Designing a minibinder for ribosomal protein uL5

The target is large ribosomal subunit protein uL5 from Protochlamydia amoebophila.

Target sequence: MSRLKKRYLADVKPELQKKFAYKNLMQVPGLVKVVINMGIAEASKDKNSIQDCVKEMTMLSGQKPVITKAKKAISNFKLREDQPIGVKVTLRGQRMFDFIDRFVNIVCPRIRDFRGFPSKCDGMGNYTLGLDDQQIFPEINLDEVKRTQGMHITFVTSAKTDEECVELLRLLGIPFKNLPISVAA

Starting binder sequence: GDRDRDRDRDRERDRRLERIMRELERLVAEGDPADADEIYRLMYEFLKEFMGDPEDARQQVLYLRTGSGGDVRAAFQRFLILLEYLRNN

Folding the sequences together gives this model.
Amino acid sequence: MSRLKKRYLADVKPELQKKFAYKNLMQVPGLVKVVINMGIAEASKDKNSIQDCVKEMTMLSGQKPVITKAKKAISNFKLREDQPIGVKVTLRGQRMFDFIDRFVNIVCPRIRDFRGFPSKCDGMGNYTLGLDDQQIFPEINLDEVKRTQGMHITFVTSAKTDEECVELLRLLGIPFKNLPISVAA
Amino acid sequence: GDRDRDRDRDRERDRRLERIMRELERLVAEGDPADADEIYRLMYEFLKEFMGDPEDARQQVLYLRTGSGGDVRAAFQRFLILLEYLRNN
Repeated sequence: MSRLKKRYLADVKPELQKKFAYKNLMQVPGLVKVVINMGIAEASKDKNSIQDCVKEMTMLSGQKPVITKAKKAISNFKLREDQPIGVKVTLRGQRMFDFIDRFVNIVCPRIRDFRGFPSKCDGMGNYTLGLDDQQIFPEINLDEVKRTQGMHITFVTSAKTDEECVELLRLLGIPFKNLPISVAA
Repeated sequence: GDRDRDRDRDRERDRRLERIMRELERLVAEGDPADADEIYRLMYEFLKEFMGDPEDARQQVLYLRTGSGGDVRAAFQRFLILLEYLRNN
């Protein structure tokens, strides 16, 4: 079992129940999945860059991603079917927890001038943060990097409110601006 | 026949997307902060029709939104830049 999942079950879940006074354990929010997406349009002038994104996403996530493509042409806007738009991976279970553990403990300290992520969620139990540079991941070989590639990471939770979502993620170690960083005991 | 239904479906979809784009342009031009959620919803509806998958469309809107620092006008400009990129490549 992942180290972070053990911490969720032993420490985070009880703390959330205590703070929000849930009536039963099934109401306590948890992580559902983590989606990592690299948008290609802003970073790429070269169709070969999509294969670079696939390679980099595989290395940083530990799972082979899917190329997201347009499924329908829109003639009036001159948009073609099957155009690649981005590269996406969806992490669940142990891979999800292992990724978050690496992200908070190894990747976040490498972010320059980092003061924490904004704590504003989407109101539907999801939190998305953006990263400007894939090079903060140690799995990325700097000698092979041809371009700076941003990404966003979406934490999908079972939380019903932004407050619950932020507190769940904070307790799991996500560093938010102006909020205490939760340190593993 | 079936070919006629496909053409009608495509024309209706294109008309919907034209209406969505006009409404997006109007709301962004008006600049009312109360319209931010509606602007993101319309961007989602546009992308959903093009991408054919609601989850992929949601993720793409989140990508555009995240890179804009929370500014809905900037997110719409990124949306327009994406469409222009797709037309040319």

None of these binders has been made or tested, so every structure and binding effect below is a prediction.

1. Q: Binder D56, in helix 3, rests against target T68 and forms a salt bridge with target K88. How does D56T rate as a change to binding? A: Harmful, the prediction says, so the starting design remains the parent. The candidate cannot be placed reliably on the target, but a neutral threonine presumably gives up the charge pairing.

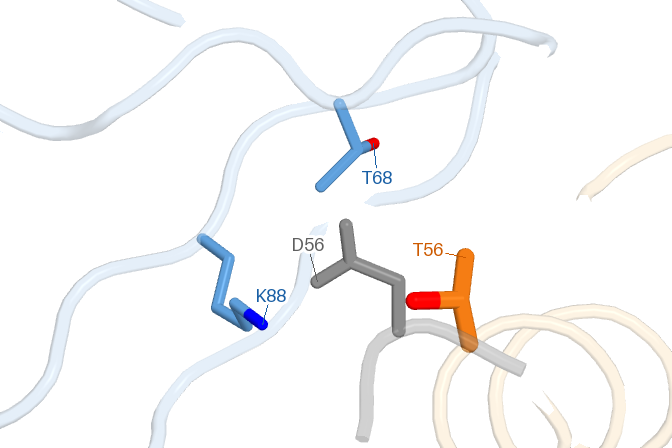
D56T is shown with the old side chain in gray, the new one in orange, and target T68 and K88 in blue. Throughout, dashed lines are the polar contacts of just the one model drawn; some don't hold up in repeat predictions, and the text doesn't count them.

2. Q: Binder F50, in helix 2, lies among target A70, K72, I74, L79 and I85, with backbone-to-backbone hydrogen bonds to K71 and K72. What happens to binding with F50W? A: It is predicted to drop. The binding geometry is uncertain, though tryptophan may be too bulky for this largely hydrophobic patch.

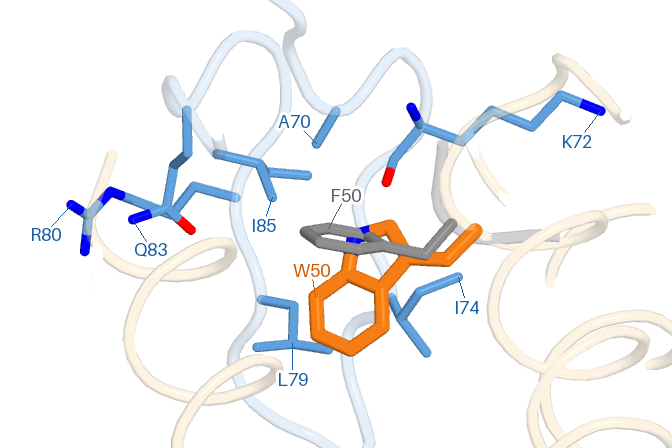
F50W is laid onto the parent's pose, near target A70, K72, I74, L79 and I85.

3. Q: Binder R87, in helix 4, touches target F77 and K78. Does R87K make the binder stick better? A: No, predicted binding is worse. No dependable model of the complex emerges, and since lysine keeps the positive charge, the cause is unclear.

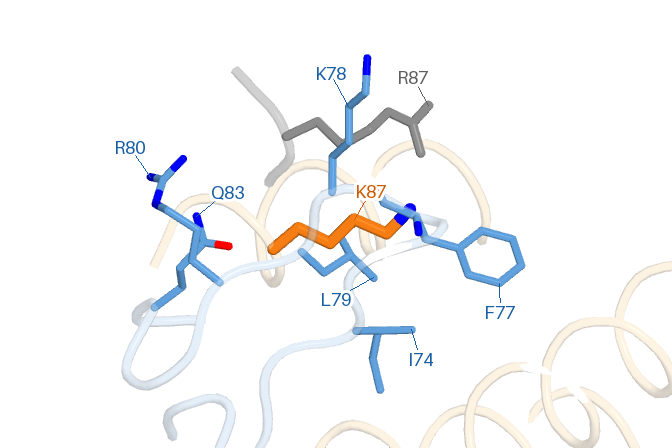
R87K is laid onto the parent's pose, near target F77, K78, L79 and R80.

4. Q: Binder Q60, in helix 3, leans on target I85. Does Q60V compromise binding? A: No, computed binding is about the same, and the parent stays. Valine only grazes target I40 and I85. Binder Q59 gains a hydrogen bond to target N37 while binder Y63 loses one to target E42, so the changes may cancel.

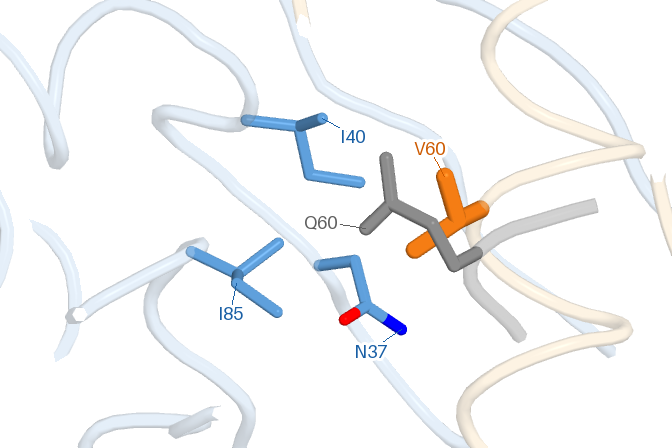
Q60V is shown with target N37, I40 and I85.

5. Q: Binder I81, in helix 4, has no lasting contact with the target. How would you rate I81N? A: Beneficial, by prediction, and this candidate becomes the parent. Asparagine only brushes target E42, so the contacts explain little. A polar side chain may suit this charged neighborhood better than a hydrophobic one.

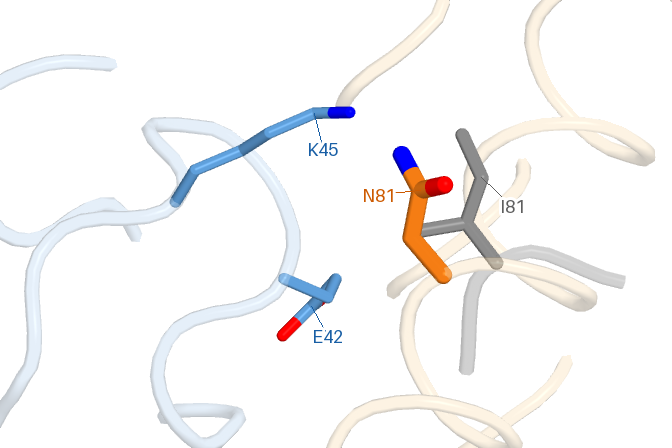
I81N is shown with target E42 and K45.

6. Q: Binder loop residue D53 just reaches target K71, and binder D56 pairs with target K88. What happens with D53A and D56P together? A: Predicted binding falls sharply, and the candidate has no reliable placement. Two negative charges near lysines disappear, and proline may distort helix 3, but the mutations' separate effects are unknown.

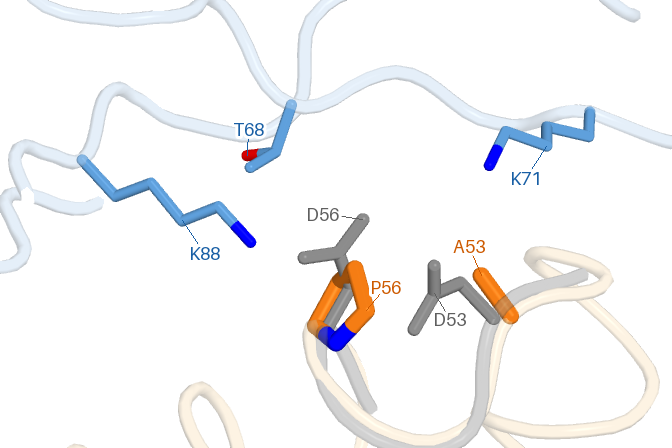
D53A and D56P are laid onto the parent's pose, near target T68, K71 and K88.

7. Q: Binder D56 bridges to target K88, and binder Y85, in helix 4, covers target I40 and A41. Do D56E and Y85K improve the grip? A: No, it is predicted to be far weaker, with no trustworthy geometry to inspect. Longer glutamate may misplace the charge, and lysine may replace the ring's hydrophobic contact poorly. Either or both could be responsible.

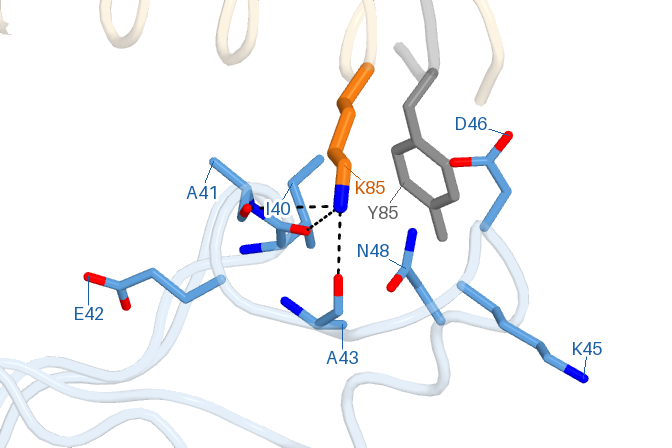
Y85K is shown with target I40, A41, E42 and their neighbors.

8. Q: Binder F50 still contacts target A70, K72, I74, L79 and I85. Does F50V compromise binding? A: It doesn't; predicted binding strengthens, and this is the new parent. Valine touches target A70 and L79 and keeps the backbone bonds to K71 and K72. Contacts shift elsewhere too: binder Y85 gains a hydrogen bond to the backbone of target P84, while binder R13 and L86 lose theirs to target A73 and Q83. Given the tryptophan result, a smaller side chain seems to fit better here.

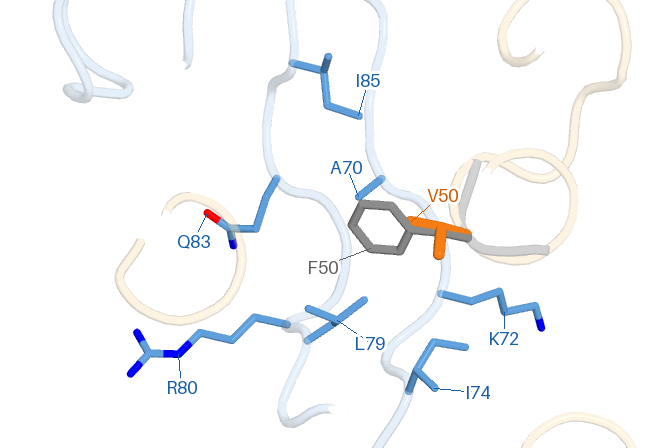
F50V is shown with target A70, K72, I74, L79 and I85.

9. Q: Binder G67, in helix 3, makes no consistent target contact, and binder L86, in helix 4, now touches target A70. How do G67M and L86I rate together? A: They are predicted to help, and both pass into the parent. Methionine reaches target E42, G150 and M151, while isoleucine nestles among target A70, L79, Q83 and I85. Binder Y63 also gains a hydrogen bond to target E42. Fuller packing probably explains the gain, though neither mutation can be credited alone.

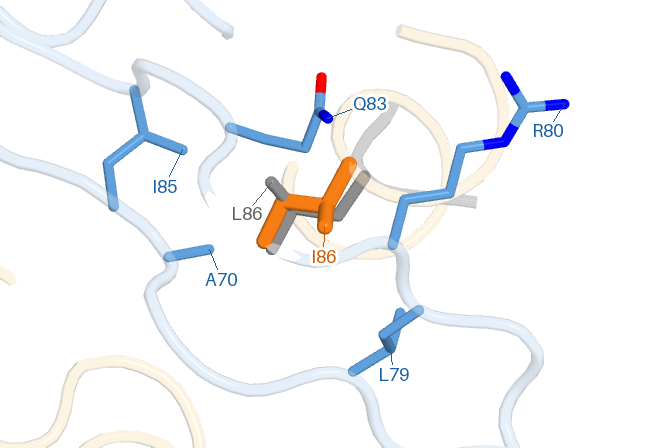
L86I is shown with target A70, L79, Q83 and I85.

10. Q: Binder F46, in helix 2, sits against target F77. What happens to binding with F46P? A: It is expected to go down. Proline makes no sustained target contact, and binder V50 trades target L79 for I74. Losing the aromatic contact probably hurts, and proline, which lacks a backbone NH, may also disturb the helix.

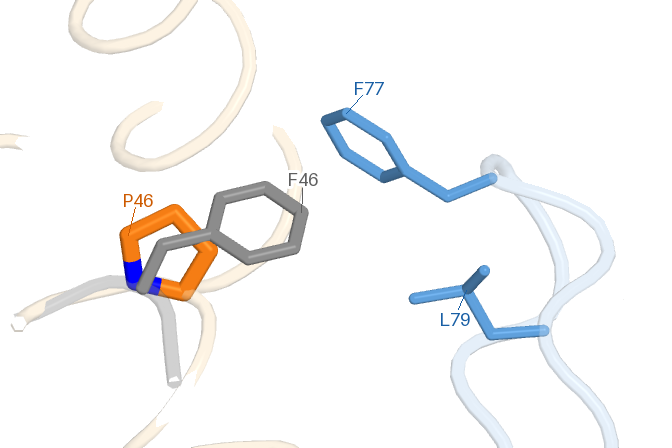
F46P is shown with target F77 and L79.

11. Q: Binder Y63, in helix 3, contacts target N37, M38, G39, E42, M151 and H152, and hydrogen-bonds to E42 and the backbones of G39 and G150. Does Y63T make the binder hold tighter? A: No, modelled binding weakens. Threonine reaches only target H152, and binder M67 loses target G150 and M151. The short side chain apparently cannot fill the site or reach its polar partners.

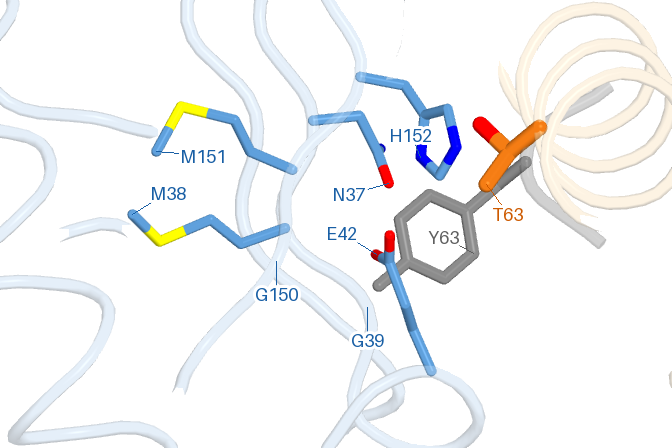
Y63T is shown with target N37, G39, E42, G150 and H152.

12. Q: Binder Y63 occupies that same site, and binder L83, in helix 4, touches target L79. Do Y63R and L83F compromise binding? A: Yes, severely, according to the prediction. Arginine contacts target M38, G39 and H152 and forms a salt bridge with E42, but lacks tyrosine's bonds to the target backbone. Binder F83 still meets target L79, while binder M67 loses target E42 and M151. A charge pair may not replace the ring's fit, although extra bulk at 83 could also contribute.

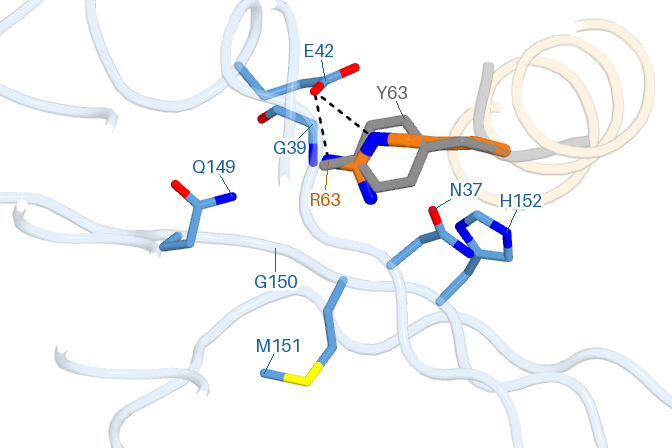
Y63R is shown with target N37, G39, E42, M151 and H152.

13. Q: Binder Q59, in helix 3, hydrogen-bonds to target H152. How would you rate Q59N? A: Roughly neutral in the prediction, so it is not kept. The shorter amide only skims target N37, K88 and H152, which suggests that the original bond contributes little.

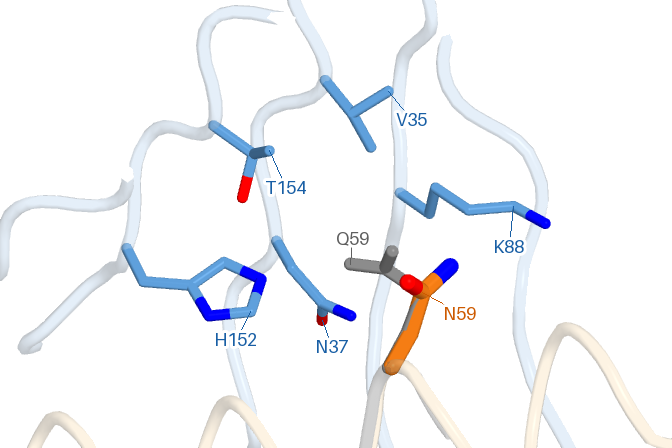
Q59N is shown with target N37, K88 and H152.

14. Q: Binder loop residue G52 makes glancing contact with target K72. What happens to binding with G52W? A: It is computed to decline. Tryptophan lies against target K71, and binder D10 gains a salt bridge to target K72. However, binder V50 loses its backbone bond to target K72 and its contact with L79, and binder R13 leaves target I74. The bulky ring may displace interactions worth more than those it adds.

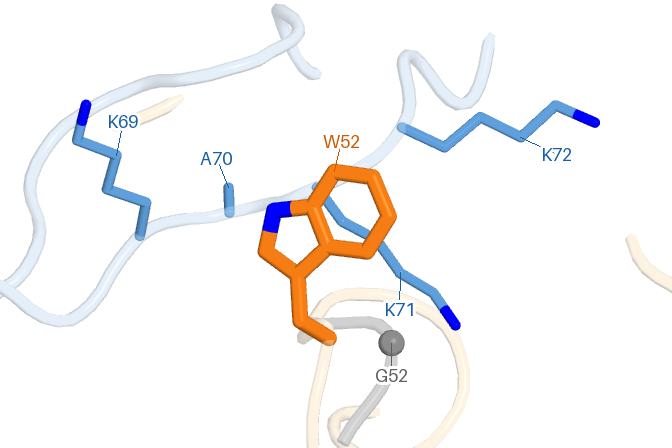
G52W is shown with target K69, A70, K71 and K72.

15. Q: Binder R13, in helix 1, touches target I74, and binder F46 meets target F77. Do R13E and F46D make the binder stick better? A: No, predicted binding is far worse. Neither new residue holds a target contact, and the binder shifts, taking its D14 off target N76 and its L17 off target I74 and F77. Acidic groups probably suit this hydrophobic surface poorly, though the blame cannot be divided.

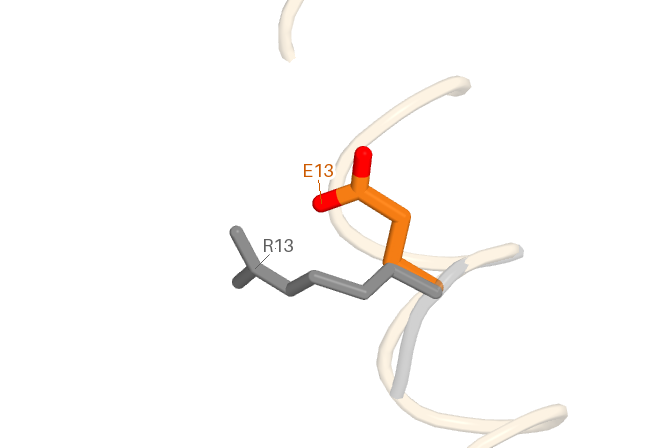
R13E is shown with the parent laid onto the candidate's pose, and no target residue is near enough to draw.

16. Q: Binder E18, in helix 1, touches target N76 and F77 and hydrogen-bonds to N76. Does E18R compromise binding? A: No, it is expected to stay about level, and the parent stands. Arginine keeps the contact with target F77 but loses N76, so a long side chain may be enough, whatever its charge.

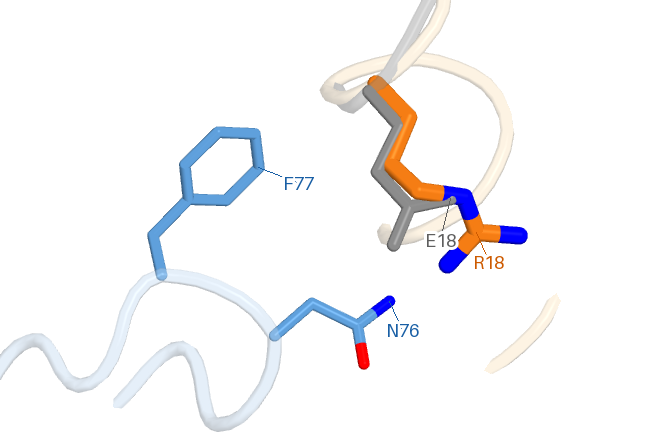
E18R is shown with target N76 and F77.

17. Q: Binder R87 now touches target K78, hydrogen-bonds to the backbone of target F77, and bonds through its own backbone to target R80. How does R87E rate? A: About neutral, by prediction, and it is not carried forward. Glutamate retains only target K78, but new contacts, such as binder Q60 with target I85, may compensate. Positive charge seems unnecessary here, and the contacts do not explain why lysine fares worse in an earlier parent.

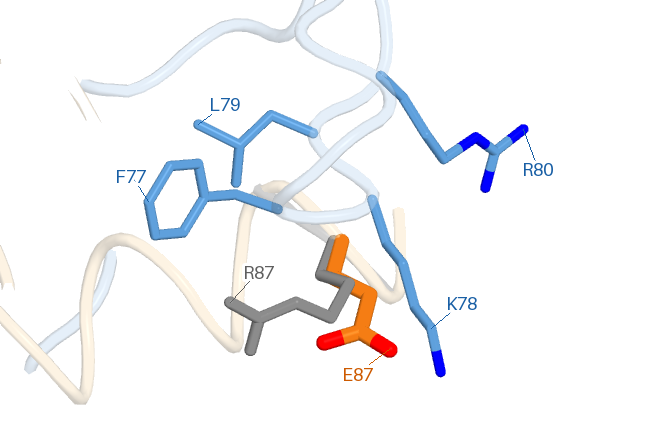
R87E is shown with target F77, K78, L79 and R80.

The best design is candidate 9, which carries F50V, G67M, I81N and L86I. It is predicted to bind far better than the start, and its interface is modelled with confidence.

Final binder sequence: GDRDRDRDRDRERDRRLERIMRELERLVAEGDPADADEIYRLMYEFLKEVMGDPEDARQQVLYLRTMSGGDVRAAFQRFLNLLEYIRNN

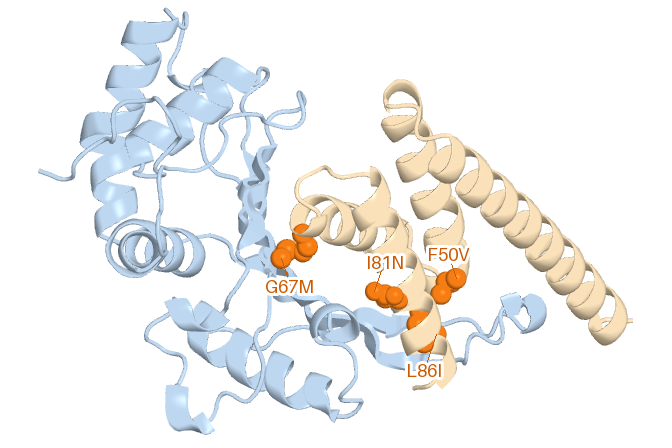
The final complex has the target in pale blue and the binder in pale orange, with side chains that differ from the start as orange spheres.

The predictions favor hydrophobic cover for target A70, I74, F77, L79 and I85. On the binder, that means F46 against target F77, accompanied by L17 and M21, and a compact valine at 50 whose backbone pairs with target K71 and K72. They also favor tyrosine at binder 63, between target G39, E42 and H152, and aspartate at binder 56, facing target K88. Methionine at binder 67 and isoleucine at 86 help as a pair, and asparagine is preferred to isoleucine at 81.

Binder positions 18, 59 and 60 tolerate the substitutions tried, while 87 accepts glutamate but does worse with lysine. The predictions argue against tryptophan at binder 50 or 52, proline at 46, and threonine at 56 or 63. The largest predicted losses come from paired mutations that disturb binder F46, D56 or Y63.